# Interface mutations in a minibinder against ribonuclease P protein subunit p14

The starting design is a 76-residue minibinder that lays its second and third helices against ribonuclease P protein subunit p14 from Endopterygota. Nothing here is measured: all structures and effects on binding are computed predictions.

Target sequence: MRYLDVSLELPNDSNREISAVFLKKHVMQAVKKLFGAVGAKSQVDILKYNVSDRRFVLRCQSDSYVRLRAALTLASDYEGEPCVYTVHKASANLLSLAADSRTFVH

Starting binder sequence: SDDDGGAGSNSPEEVARNKAIVAEAREEIRARAKKKGLSPAEVYLFEKRLENLEGLTPFPSEAEIAILAAKLVRQA

Residues belong to the binder unless marked as the target's. Helix 2 runs along a target strand and the loops beside it, packing through L45 and L56 and hydrogen bonding to target backbone through R49 and N52. Helix 3 gathers L68, K71, L72 and Q75 around target L74, while E64 forms a salt bridge with target R69. Each mutant is made from, and compared with, the best design so far, called the template.

## The end of helix 2, the adjoining loop and helix 3

T57→S alters a helix 2 residue whose backbone hydrogen bonds to target Y65 and R69. With serine in place, the binder is predicted to fall far short of the template. S57 only grazes target Y65 and A90, and although P58 gains packing on target Y65, the E64 salt bridge and the N52 bond to target T86 disappear. The threonine methyl group may help hold the backbone in its bonding geometry.

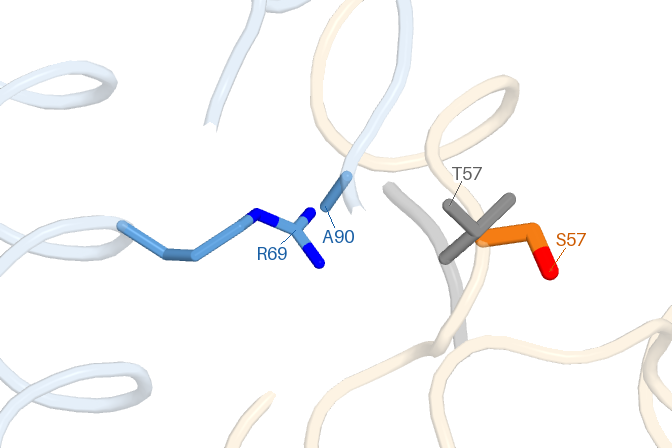
T57→S near target R69 and A90, with the old side chain gray, the new one orange and target residues blue. Here and below, any dashes link polar atoms that lie close in one sampled model; the description keeps to bonds found in a majority of the models.

P60→Y replaces a loop proline that just brushes target R69. The mutation is predicted to weaken binding. Y60 packs against target V66 and A70 and bonds to the backbone of the former, but the binder shifts, parting R49 from target V84 and N52 from target T86. Accommodating the ring may cost more than its contacts return.

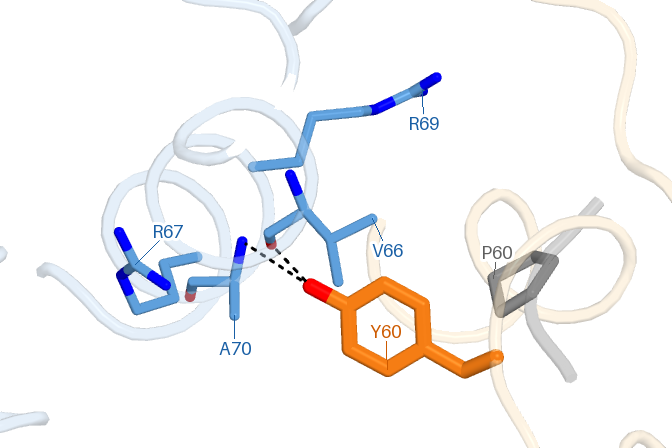
P60→Y with target V66, R67, R69 and A70.

K71→H changes a helix 3 lysine lying across target L34 and L74. The computed consequence for complex formation is a large loss. H71 keeps only target L74, and the T57 backbone bonds also vanish. The long aliphatic stem of lysine probably spans the two leucines in a way that a ring cannot.

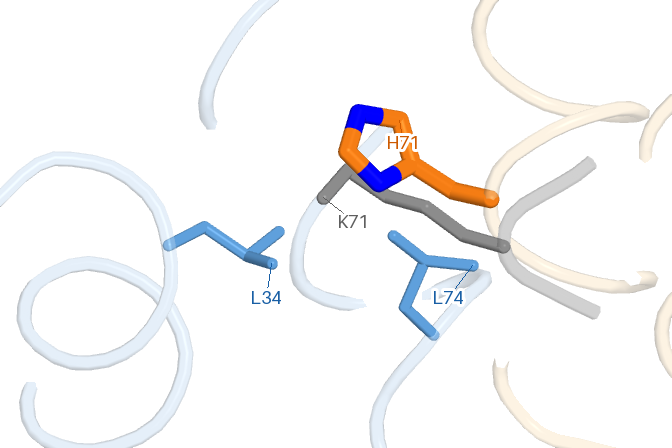
K71→H with target L34 and L74.

P60→L returns to the loop proline near target R69. In models of the complex, this mutant binds more favorably than the template, and it becomes the new template. L60 rests on target V66, and the binder shifts so that Y44 packs against and hydrogen bonds to target E9, while K48 meets target V84. R49 and N52 give up the same contacts as with tyrosine, so the difference plausibly lies in the fit of leucine and the new helix 2 contacts.

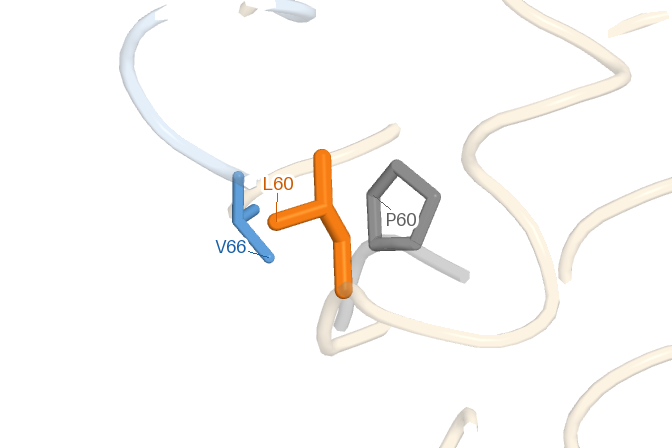
P60→L beside target V66, with the old binder superposed on the new pose.

## Helix 2, helix 3 and the N-terminal loop

R49→V removes a helix 2 arginine that hydrogen bonds to the backbone of target S76 and C83 and packs against the former. With valine there, the binder is expected to perform far worse than the template. No reliable placement on the target emerges. A short, nonpolar side chain cannot supply those bonds, which suggests that they anchor the helix.

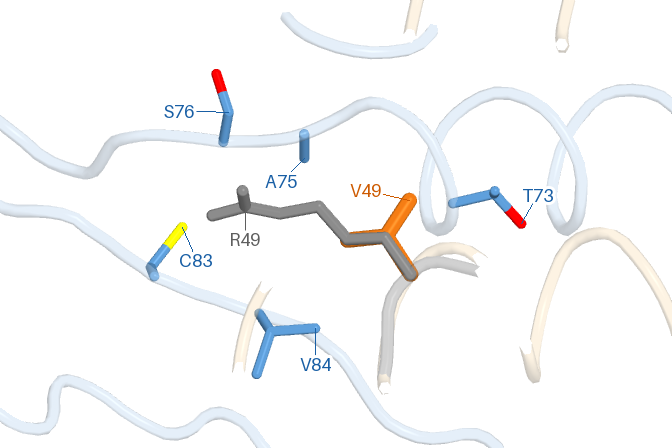
R49→V superposed on the earlier pose, with target T73, A75, S76, C83 and V84.

D4→N neutralizes an N-terminal loop residue in glancing contact with target R69, A90 and S91. Predicted binding is essentially unchanged, and the template stays. N4 packs against target R2 and bonds to it through its own backbone, but contacts from a presumably mobile tail may be worth little.

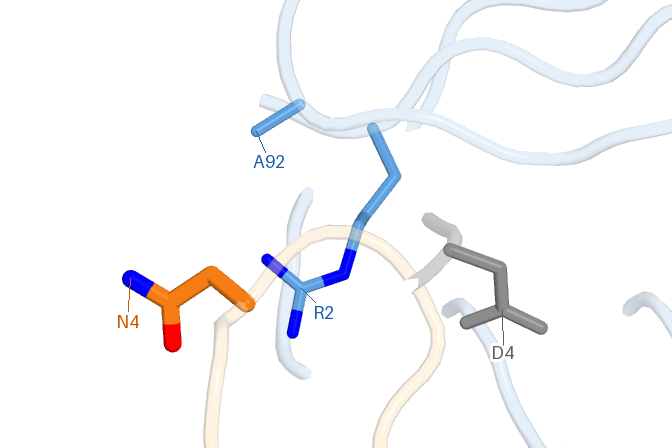
D4→N near target R2 and A92, with the old binder superposed on the new pose.

R49→V + L68→M combines the arginine replacement with a change to a helix 3 leucine that touches target L34 and L74. The modelled result is a large loss in complex formation. Again the binder cannot be placed with confidence. R49→V does this alone, so the effect of M68 remains unknown.

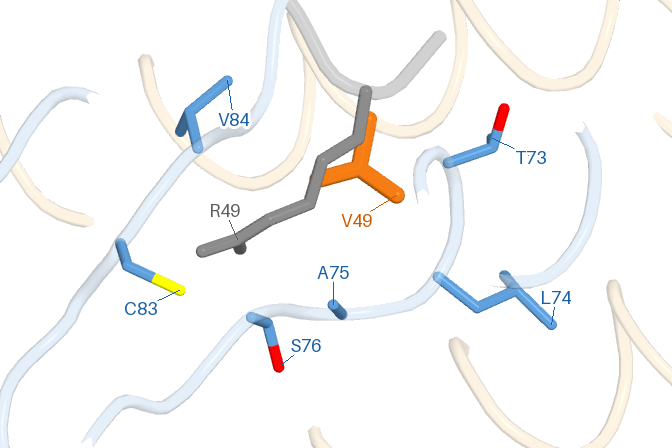
R49→V in the double mutant, with target T73, L74, A75, S76, C83 and V84.

A41→T + A70→R replaces alanines in helices 2 and 3, neither in steady contact with the target. The double mutant is computed to bind more favorably than the template, and both mutations are carried forward. T41 reaches target loop residue P11, whereas R70 finds no lasting partner. The added packing is a plausible cause, but neither mutation is tested alone.

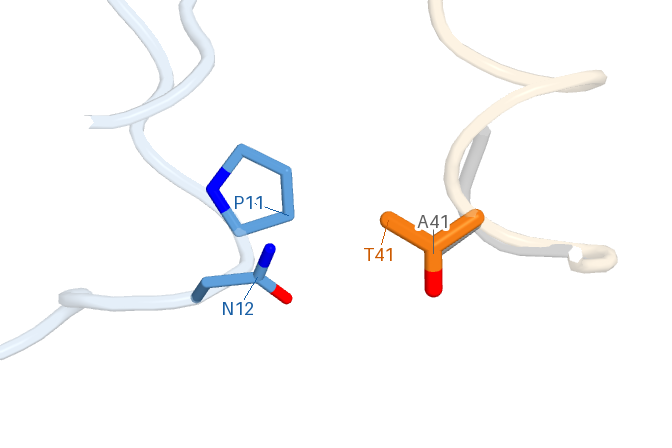
A41→T with target P11 and N12.

G5→E + G37→K puts charges on two loop glycines: G5 skims target R2, Y65 and A90 to A92, while G37 has no steady contact. With both in place, the binder is predicted to match the template, which is retained. Neither new side chain engages the target, and L68 loses its contact with target A70 at no evident cost.

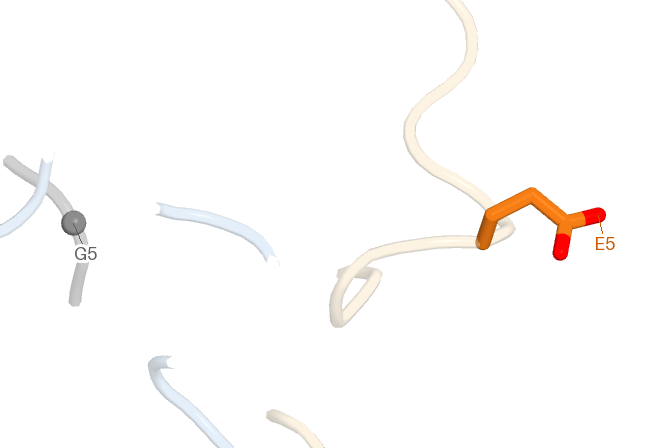
G5→E, with the old binder superposed on the new pose and no target residue near enough to draw.

## The target-facing sides of helices 2 and 3

L45→N alters a helix 2 leucine nestled among target P11, P82 and V84. The mutation greatly weakens predicted binding. N45 retains only target V84, and packing is also lost between Y44 and target E9 and between L68 and target L34. A polar amide probably suits this nonpolar patch poorly.

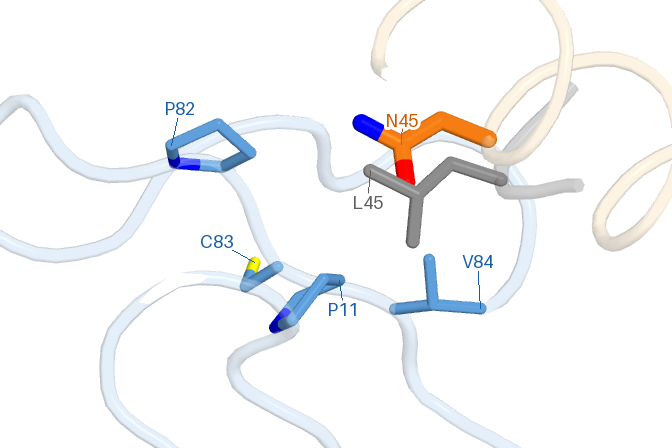
L45→N with target P11, P82, C83 and V84.

L56→T + L72→W shrinks a helix 2 leucine resting on target R69 and A70 and enlarges a helix 3 leucine resting on target L74. The expected effect on complex formation is a large loss. T56 scarcely reaches the target, W72 adds target S76, and despite some new contacts elsewhere, both L68 and K71 leave target L34. Lost packing at position 56, crowding at position 72, or both could be responsible.

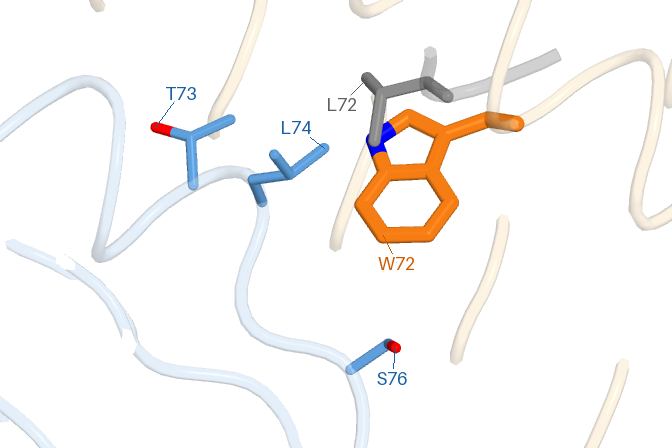
L72→W with target T73, L74 and S76.

N52→Q lengthens a helix 2 amide that touches target T73 and bonds to the backbone of target Y85. In the modelled complex, this mutant binds more favorably than the template and replaces it. Q52 keeps target T73, packs against target T86 and bonds instead to the backbone of target V87. The extra methylene likely lets the amide reach the strand more comfortably.

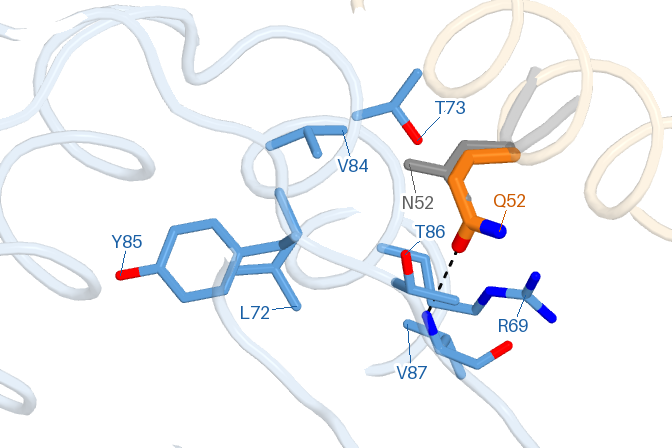
N52→Q with target R69, L72, T73 and V84 to V87.

## The N-terminal loop

A7→M enlarges a loop residue with no steady target contact. With methionine in place, the binder is predicted to perform about as well as the template, and the mutation is not kept. M7 only brushes target R2, probably burying too little surface to matter.

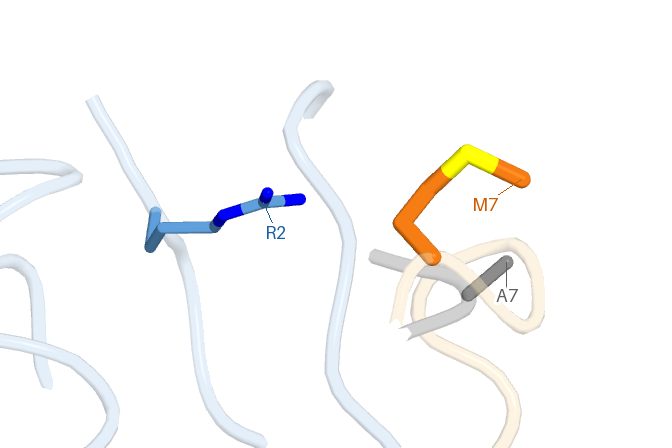
A7→M near target R2.

G6→R replaces a glycine that lightly touches target R2. It leaves computed binding about the same and is not adopted. R6 has no stable contact, and new packing of D4 against target A90 brings no apparent benefit.

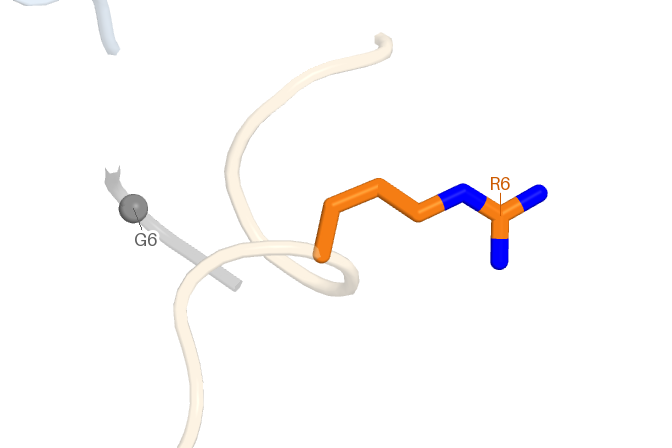
G6→R, with the old binder superposed on the new pose and no target residue in drawing range.

S9→N exchanges polar side chains at a position that does not engage the target. The prediction for complex formation is no appreciable difference, so the template stands. N9 also stays free of the target, consistent with a peripheral role for this loop.

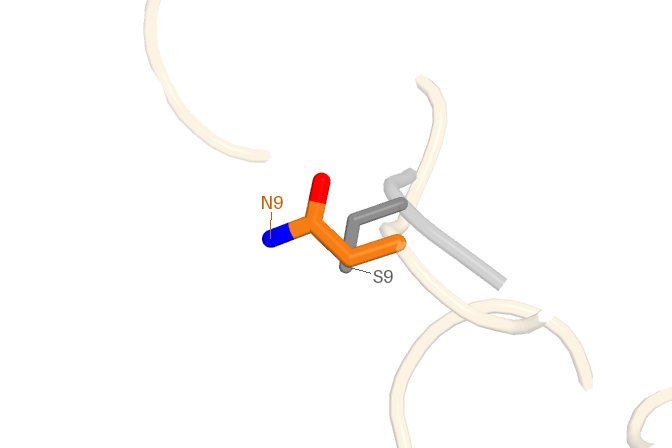
S9→N, with no target residue close enough to show.

## The interface lysines

K71→Y puts an aromatic ring in place of the lysine spanning target L34 and L74. In the computed complex, the mutant binds far less favorably than the template. Like histidine, tyrosine keeps target L74 but loses target L34, supporting the inference that this site needs flexible reach more than bulk.

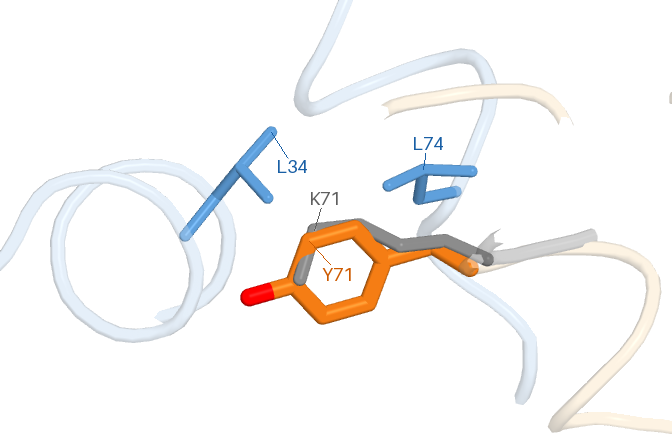
K71→Y with target L34 and L74.

K48→T shortens a helix 2 lysine that lies against target V84. With threonine there, the binder is expected to match the template, and lysine is retained. T48 still touches target V84, although L45 slips off target P82. Either side chain seems to offer enough nonpolar surface.

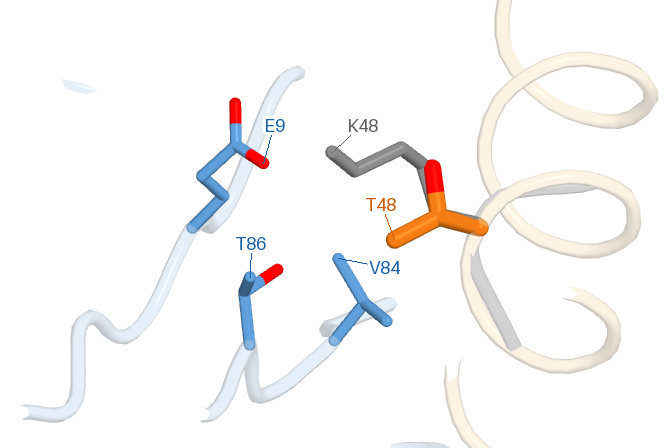
K48→T with target E9, V84 and T86.

## The complete interface

The best design carries A41→T + N52→Q + P60→L + A70→R. It is predicted to bind far better than the starting design, and its interface is modelled with confidence.

Final binder sequence: SDDDGGAGSNSPEEVARNKAIVAEAREEIRARAKKKGLSPTEVYLFEKRLEQLEGLTPFLSEAEIAILARKLVRQA

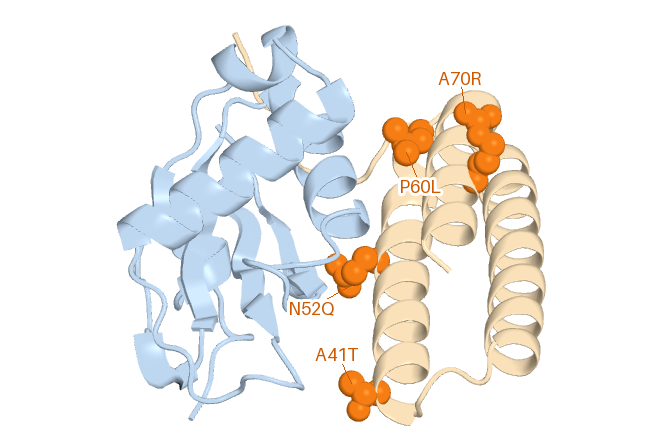
The final complex, with the target pale blue, the binder pale orange and side chains that differ from the start as orange spheres.

The predictions favor a binder that combines hydrogen bonds to the target's backbone with nonpolar packing. On helix 2, they favor arginine at position 49 for the backbone of target S76 and C83, glutamine at 52 for that of target V87, and leucine at 45 for the patch formed by target P11, P82 and V84. Y44 meets target E9, L56 covers target R69 and A70, and F59 lies against target Y65 and V66. In the following loop, leucine at 60 is preferred to proline or tyrosine. On helix 3, L68, L72 and Q75 surround target L74, with a long, flexible lysine at 71 also reaching target L34. T41 and R70 are supported only as a pair.

The predictions disfavor valine at 49, a polar amide at 45, serine in place of T57, aromatic rings at 71, and threonine at 56 combined with tryptophan at 72. Position 48 tolerates threonine, and the mutations tried in the N-terminal loop make little predicted difference.